# Substitutions in a nanobody against an IPT/TIG domain-containing protein

The target is an IPT/TIG domain-containing protein from a Deltaproteobacteria bacterium.

Target sequence: MIRAGVSAMLGIASVTLASCTDDGGPRLHAATPASSVAGGMTVLTGTRLCGESGNCATAGGAVRIGLDDAVQANITMYSDTSAEIRIPTVTPVGPTSIVLTVNEKASNTLAFEILPP

Starting nanobody, numbered sequentially along the chain: QVQLQESGGGLVMTGGSLRLSCAVSGRTVSDFAMAWFRQAPGKEREFVSGMSASGGVTYSADSVKDRFTISRDKTKNTVYLQMNSLKPEDTAVYYCAAKRPEGYNNPARPESIDYWGQGTQVTVSS

In silico complex, binder last:
Amino acid sequence: MIRAGVSAMLGIASVTLASCTDDGGPRLHAATPASSVAGGMTVLTGTRLCGESGNCATAGGAVRIGLDDAVQANITMYSDTSAEIRIPTVTPVGPTSIVLTVNEKASNTLAFEILPP
Amino acid sequence: QVQLQESGGGLVMTGGSLRLSCAVSGRTVSDFAMAWFRQAPGKEREFVSGMSASGGVTYSADSVKDRFTISRDKTKNTVYLQMNSLKPEDTAVYYCAAKRPEGYNNPARPESIDYWGQGTQVTVSS
């Protein structure tokens, strides 16, 4: 019998992650474009971006860009399925990630790239 | 300096239609997220419909989303609210609002708005 480590690793990875994603929180599917300069804009597509209520007039959605030292991006308008954001001019160049939080629930991380000016 | 001037309000019968206009001066309409709010007597000002600075994302309050449509004409530097199937409950002063994209995030909140118009009255009668 192979070590317990090999069996446990396969069993844990395939089962646990699939069931933890549906907490009623937002999900991000894509950014269009998938890269931009600091100060630019992109449109995030997804689901439940305005939370479980779907009421974007009252939802407190927030977008953060970054791995460790994230900065908040400004949402210029959003619906439950789309959010236009302005990337802060102070955002560091390079590969990064985007997370949207609404009603204390965070989305998946979405890969993104900040292009040099 | 930025100014917003609404027009197109008036008296209309239940079931009728009206188109409000908001002329933007001082800066290009595309510099802002644009929104319409309304305030009925004795009530707080409430969000009606909004459009992102690029024009690519729009959102309308549930009470109007099947009846009201926000749009703009960049050559006229003007934002519109097409109001169809009007009800007495739509009676209010309607305000045009503009939000700079580098400021606070959500233009659906009145405290986030950088510039307001003077308002135009819409009255829907039976």
């Amino acid at each position: 019998m192979i070590r317990a480590g090999v069996s446990a690793m396969l069993g844990i990875a395939s089962v646990t992650l699939a069931s933890c994603t549906d907490d009623g929180g937002p999900r991000l599917h894509a950014a269009t474009p998938a890269s931009s300069v600091a100060g630019g804009m992109t449109v995030l597509t997804g689901t439940r971006l305005c939370g479980e209520s779907g009421n974007c007039a009252t939802a407190g959605g927030a977008v953060r860009i970054g791995l460790d030292d994230a900065v908040q991006a400004n949402i210029t308008m959003y619906s439950d399925t789309s959010a236009e954001i302005r990337i802060p001019t102070v955002t560091p160049v390079g590969p990064t990630s985007i997370v949207l939080t609404v009603n204390e629930k965070a989305s998946n991380t979405l890969a993104f790239e900040i292009l040099p000016p | 300096q930025v100014q917003l001037q609404e027009s197109g309000g008036g008296l209309v019968m239940t079931g009728g239609s009206l188109r409000l206009s908001c002329a933007v001066s001082g800066r290009t309409v595309s510099d802002f997220a644009m929104a319409w709010f309304r305030q009925a007597p004795g009530k707080e000002r409430e969000f009606v419909s909004g459009m992102s600075a690029s024009g690519g994302v729009t959102y309308s309050a549930d009470s109007v989303k099947d009846r009201f449509t926000i749009s703009r004409d960049k050559t006229k530097n003007t934002v519109y609210l097409q109001m169809n199937s009007l009800k007495p409950e739509d009676t209010a002063v309607y305000y045009c609002a503009a939000k700079r994209p580098e400021g606070y995030n959500n233009p659906a909140r009145p405290e986030s708005i950088d510039y307001w118009g003077q308002g135009t009255q819409v009255t829907v009668s039976s």

All structures and binding outcomes here are computed predictions, not measurements.

## Design 1: alanine 33 to serine

The nanobody's Ala33, in CDR1, only grazes target Thr76. With serine, the design is predicted to bind better than the starting sequence and becomes the incumbent, the best design so far.

The added hydroxyl hydrogen-bonds to the backbone of target Thr76, probably helping by supplying a polar partner with little extra bulk. Nearby, the nanobody's Tyr59 trades a hydrogen bond to target Asn55 for packing against target Met77.

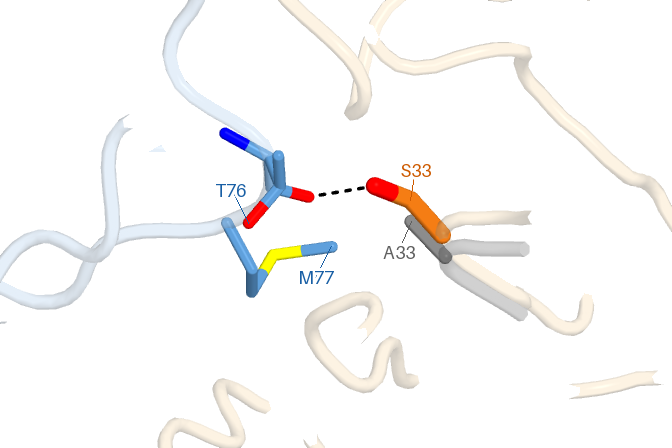
Alanine 33 to serine beside target Thr76 and Met77, with the old side chain gray, the new one orange and target residues blue. Dashes in these pictures mark polar contacts in a single prediction; the discussion ignores those that don't recur across predictions.

## Design 2: tyrosine 59 to valine

Tyr59 in CDR2 hydrogen-bonds to the backbone of target Cys56 and lies against target Cys56, Ala57, Met77 and Ser79. The valine design ranks far lower than the incumbent.

No reliable binding pose emerges. Valine is short and lacks a hydroxyl, so it probably cannot span this patch.

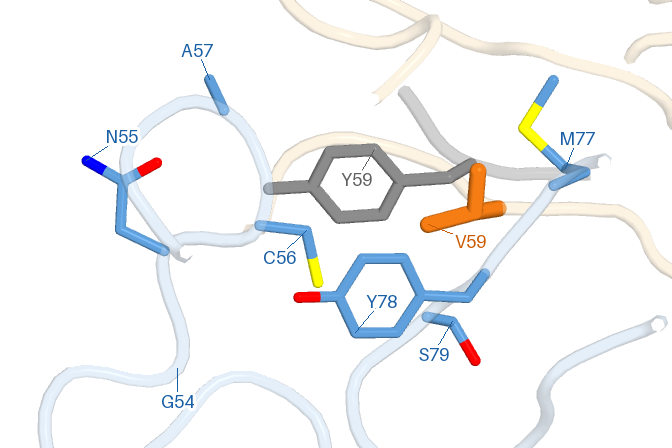
Tyrosine 59 to valine, with target residues including Cys56, Ala57, Met77 and Ser79.

## Design 3: threonine 58 to asparagine

Thr58 in CDR2 makes marginal contact with target Met77 and Ser79. Asparagine here is expected to give a much weaker binder, so threonine stays.

Asn58 still brushes target Ser79, but elsewhere the nanobody loses contacts with target Met41, Met77 and Asn74. The effect may be indirect, with the branched threonine helping to hold CDR2 in shape.

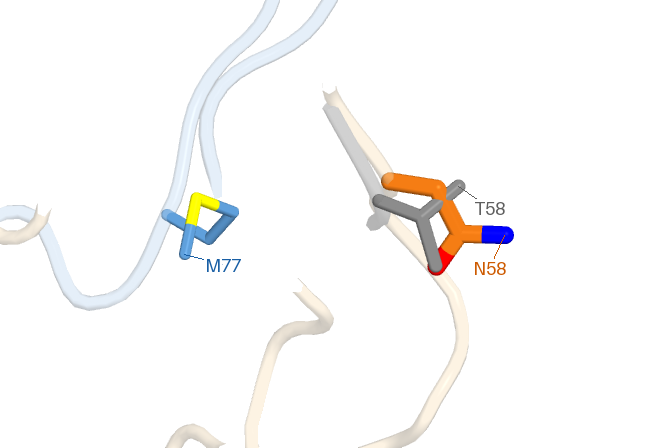
Threonine 58 to asparagine near target Met77.

## Design 4: valine 57 to isoleucine, proline 101 to aspartate, asparagine 105 to threonine

Val57 in CDR2 nestles among target Val43, Met77, Tyr78, Ser82 and Glu84. In CDR3, Pro101 rests against target Arg86 and makes a backbone hydrogen bond to target Asn74, while Asn105 skims target Asn74 and Ile75. The combination is predicted to bind worse and is dropped.

Ile57 exchanges target Val43 for Ala83, and Thr105 remains peripheral. Asp101 adds a salt bridge to target Arg86 and a hydrogen bond to target Asn74, but the backbone bonds from the nanobody's Glu102 and Gly103 to that asparagine disappear. A new salt bridge evidently does not guarantee a net gain, although no single substitution can be blamed here.

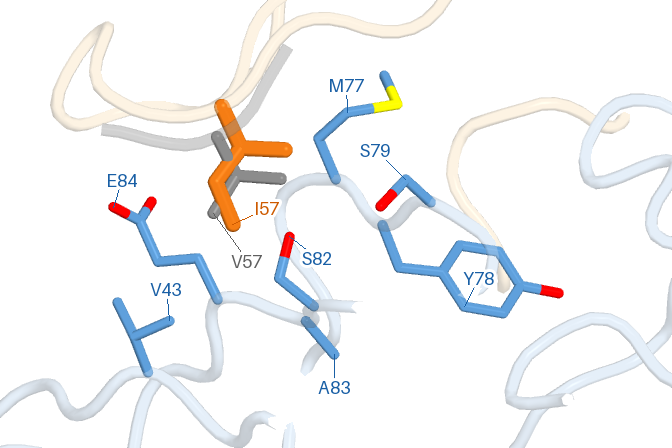
Valine 57 to isoleucine among target residues including Val43, Met77, Ala83 and Glu84.

## Design 5: serine 33 to isoleucine, serine 52 to leucine, asparagine 106 to isoleucine

Ser33 hydrogen-bonds to the backbone of target Thr76, and Asn106 in CDR3 to that of target Ala59. Ser52 in CDR2 bonds to target Glu84 and touches target Thr76 and Met77. This design ranks far below the incumbent.

The prediction cannot place it with confidence. Each substitution replaces a hydrogen-bonding side chain with a larger hydrocarbon, so lost bonds and crowding are both plausible causes.

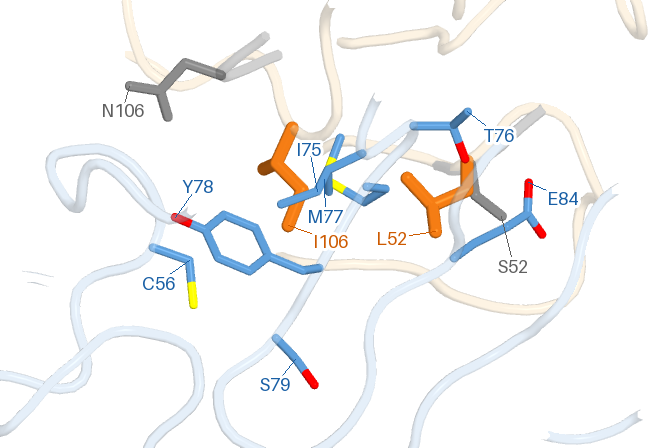
Serine 52 to leucine and asparagine 106 to isoleucine, overlaid on the earlier pose near target Cys56, Thr76, Met77 and Glu84.

## Design 6: alanine 108 to phenylalanine

Ala108 in CDR3 contacts only target Ala57. Phenylalanine is expected to make a stronger binder, and this design becomes the incumbent.

The ring reaches target Cys56, Ala57, Met77 and Tyr78. Covering this largely hydrophobic patch likely outweighs the packing lost at the nanobody's Phe47 and Ser52.

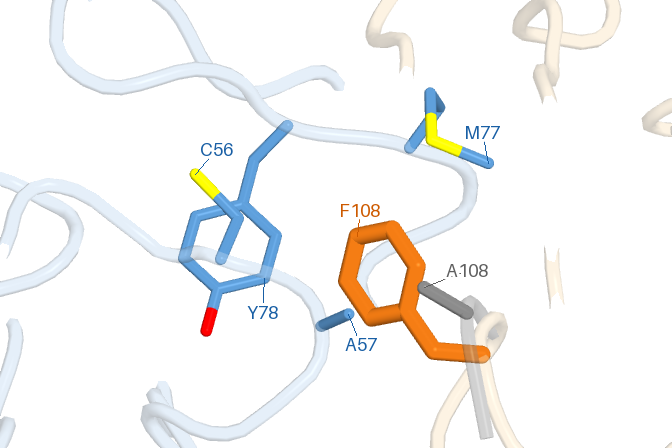
Alanine 108 to phenylalanine beside target Cys56, Ala57, Met77 and Tyr78.

## Design 7: valine 57 to isoleucine

Val57, still seated among target Val43, Met77, Tyr78, Ser82 and Glu84, now changes alone. The design is predicted to bind worse, and valine is retained.

Isoleucine again gains target Ala83 and loses Val43, suggesting that the longer side chain fits this site less well. New hydrogen bonds from the nanobody's Asn105 to the backbone of target Gly61 and Ile75 do not compensate.

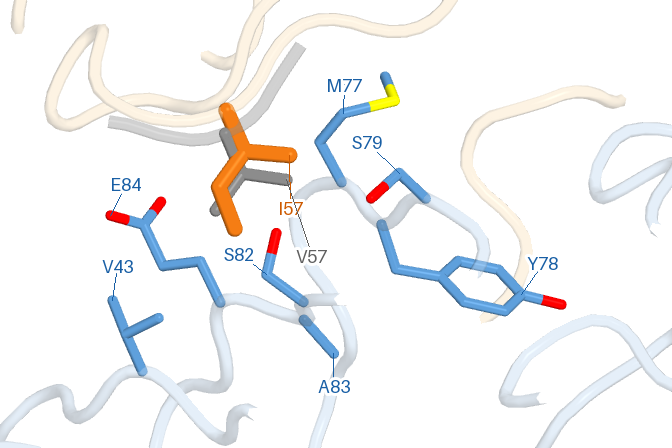
Valine 57 to isoleucine, with target Val43, Ala83 and their neighbors.

## Design 8: serine 52 to threonine

Ser52 sits against target Glu84 and hydrogen-bonds to it. With threonine, the design ranks far lower than the incumbent.

No dependable pose is found. Since threonine keeps the hydroxyl, its extra methyl group is the likely problem, crowding the site or turning the hydroxyl away.

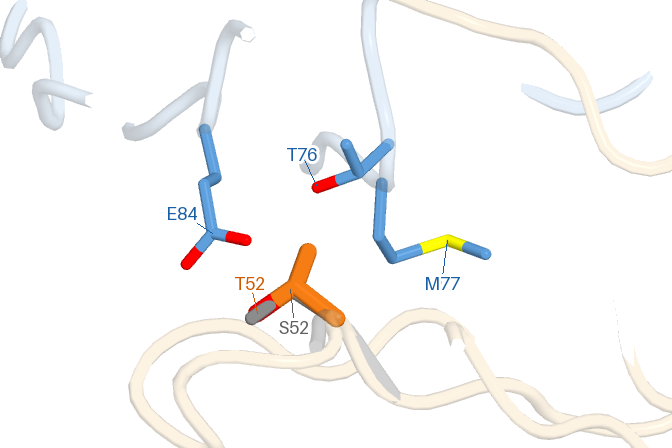
Serine 52 to threonine, overlaid on the earlier pose beside target Thr76, Met77 and Glu84.

## Design 9: valine 57 to isoleucine, arginine 100 to proline, proline 101 to valine

Val57 occupies its site by target Val43 and Met77. Arg100 in CDR3 has no persistent target contact, and Pro101 bonds through its backbone to target Asn74. Predicted binding is about the same, so the incumbent stands.

Ile57 shifts as before, and Pro100 stays clear of the target. Val101 keeps the backbone bond and adds packing against target Thr76 and Arg86. Because isoleucine alone ranks lower, the CDR3 substitutions may be offsetting its cost.

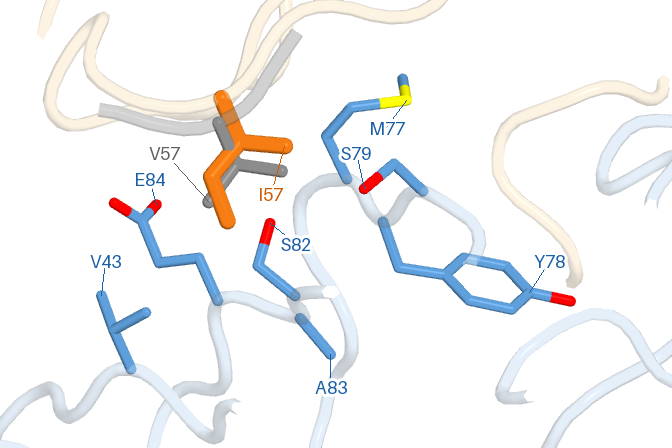
Valine 57 to isoleucine near target Val43, Met77, Tyr78 and Ala83.

## Design 10: serine 54 to threonine, proline 101 to valine, glutamate 111 to serine

Ser54 in CDR2 hydrogen-bonds to target Glu84 through both side chain and backbone. Pro101 has its backbone bond to target Asn74, and Glu111 in CDR3 makes no lasting contact. The design is predicted to bind better, and all three substitutions enter the incumbent.

Thr54 preserves those bonds while packing against target Met41 and Glu84. Val101 also keeps its bond and meets target Met41, Thr76 and Arg86. Ser111 remains out of contact. Extra packing with hydrogen bonds intact plausibly explains the gain, but the individual contributions are unresolved.

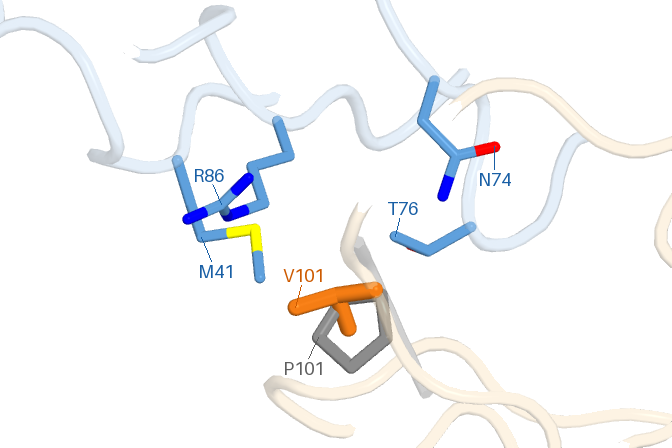
Proline 101 to valine beside target Met41, Asn74, Thr76 and Arg86.

## Design 11: threonine 58 to isoleucine, tyrosine 59 to histidine, tyrosine 104 to asparagine

Thr58 lightly touches target Met77 and Ser79. Tyr59 covers both and bonds to the backbone of target Cys56, while Tyr104 in CDR3 packs against and hydrogen-bonds to target Gln72. The design ranks about level with the incumbent, which is kept.

Ile58 stays marginal, His59 retains packing on target Cys56 and Ser79, and Asn104 gives up target Gln72. The nanobody's Asn105 and Pro107 gain contacts with target Ile75 and Tyr78, respectively. Neither tyrosine's hydrogen bond appears essential in this setting, perhaps because a ring remains at 59 and a branched residue at 58.

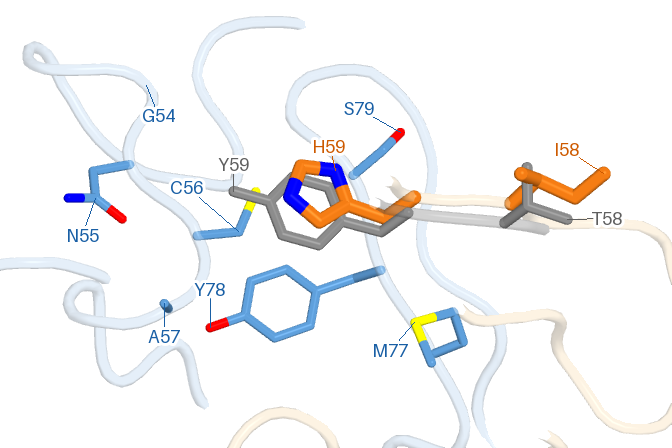
Tyrosine 59 to histidine and threonine 58 to isoleucine near target Cys56, Met77 and Ser79.

## Design 12: threonine 58 to asparagine, tyrosine 59 to leucine, valine 101 to threonine

Thr58 and Tyr59 adjoin target Met77 and Ser79, with the tyrosine also bonded to target Cys56. Val101 lies against target Met41, Thr76 and Arg86. Together the substitutions are expected to give a much weaker binder and are discarded.

Asn58 only grazes target Ser79, and Leu59 keeps the packing without the hydrogen bond. Thr101 bonds to target Arg86 but loses the backbone bond to target Asn74. Asparagine 58 is a suspect, given its earlier result alone, though the others may contribute.

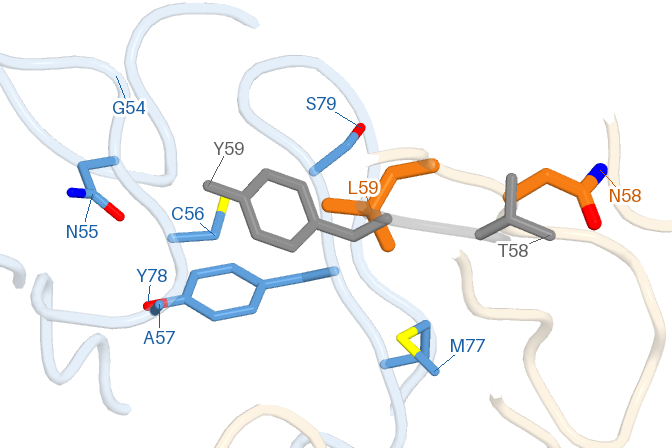
Tyrosine 59 to leucine and threonine 58 to asparagine near target Cys56, Met77 and Ser79.

## Design 13: lysine 99 to arginine

Lys99 in CDR3 scarcely reaches target Asn74. Arginine leaves predicted binding essentially unchanged and is not adopted.

Arg99 hydrogen-bonds to the backbone of target Ile75, while the nanobody's Pro107 loses contact with target Met77. The two effects may cancel.

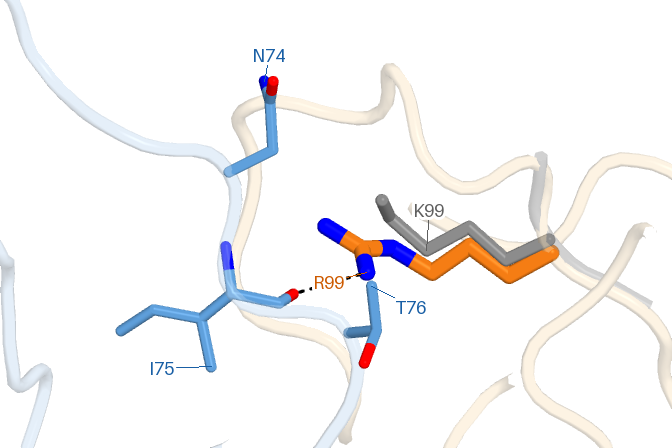
Lysine 99 to arginine beside target Asn74, Ile75 and Thr76.

## Design 14: tyrosine 104 to serine, proline 107 to arginine, phenylalanine 108 to methionine

In CDR3, Tyr104 engages target Gln72, Pro107 rests on target Thr76 and Met77, and Phe108 covers target Cys56, Ala57, Met77 and Tyr78. This design ranks lower, leaving the incumbent in place.

Ser104 has no stable contact, and Arg107 merely skirts the target loop from Ala57 to Gly60. Met108 forms a backbone hydrogen bond with target Ala57 but packs only against target Met77. Reduced hydrophobic coverage is a likely cause, though the substitutions cannot be separated.

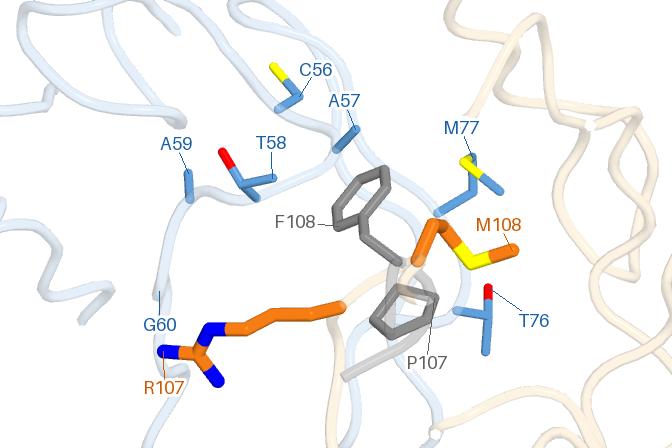
Phenylalanine 108 to methionine and proline 107 to arginine near target Cys56 through Gly60, Thr76 and Met77.

## Design 15: serine 52 to valine

Ser52 still touches and hydrogen-bonds to target Glu84. The valine design is predicted to bind far worse, so serine remains.

It yields no trustworthy pose. Valine removes the hydroxyl and adds a branch like threonine's, reinforcing the inference that this site has little spare room.

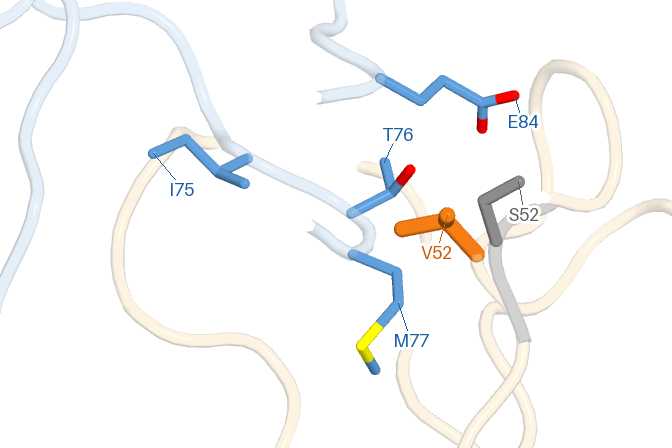
Serine 52 to valine, overlaid on the earlier pose near target Ile75, Thr76, Met77 and Glu84.

## The final design

Design 10 is the best overall, ranking far higher than the start with a confidently modelled interface. It carries alanine 33 to serine, serine 54 to threonine, proline 101 to valine, alanine 108 to phenylalanine and glutamate 111 to serine.

Final sequence: QVQLQESGGGLVMTGGSLRLSCAVSGRTVSDFSMAWFRQAPGKEREFVSGMSATGGVTYSADSVKDRFTISRDKTKNTVYLQMNSLKPEDTAVYYCAAKRVEGYNNPFRPSSIDYWGQGTQVTVSS

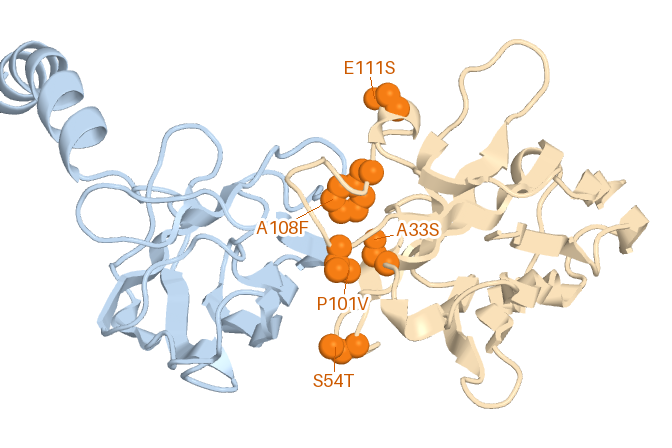
The final complex, with the target pale blue, the nanobody pale orange and side chains that differ from the start as orange spheres.

## What this target wants from a binder

The predictions favor small hydrogen-bonding residues along the target's strands. Nanobody Ser33 meets the backbone of target Thr76, while Ser52, Thr54 and the backbone of Ala53 hold target Glu84.

They also favor well-fitted hydrophobic packing around target Met77, supplied by the nanobody's Phe47, Val57, Tyr59, Pro107 and Phe108. Position 108 benefits from an aromatic ring, and 59 seems to prefer one, with histidine tolerated in one combination. Valine at 101 accompanies the best result, packing against target Met41, Thr76 and Arg86 while keeping its backbone bond to target Asn74.

On the nanobody, the predictions disfavor enlarging Ser52, lengthening Val57, and placing asparagine at 58 or valine at 59. An extra hydrogen bond or salt bridge offers no assured predicted gain when existing contacts are lost alongside it.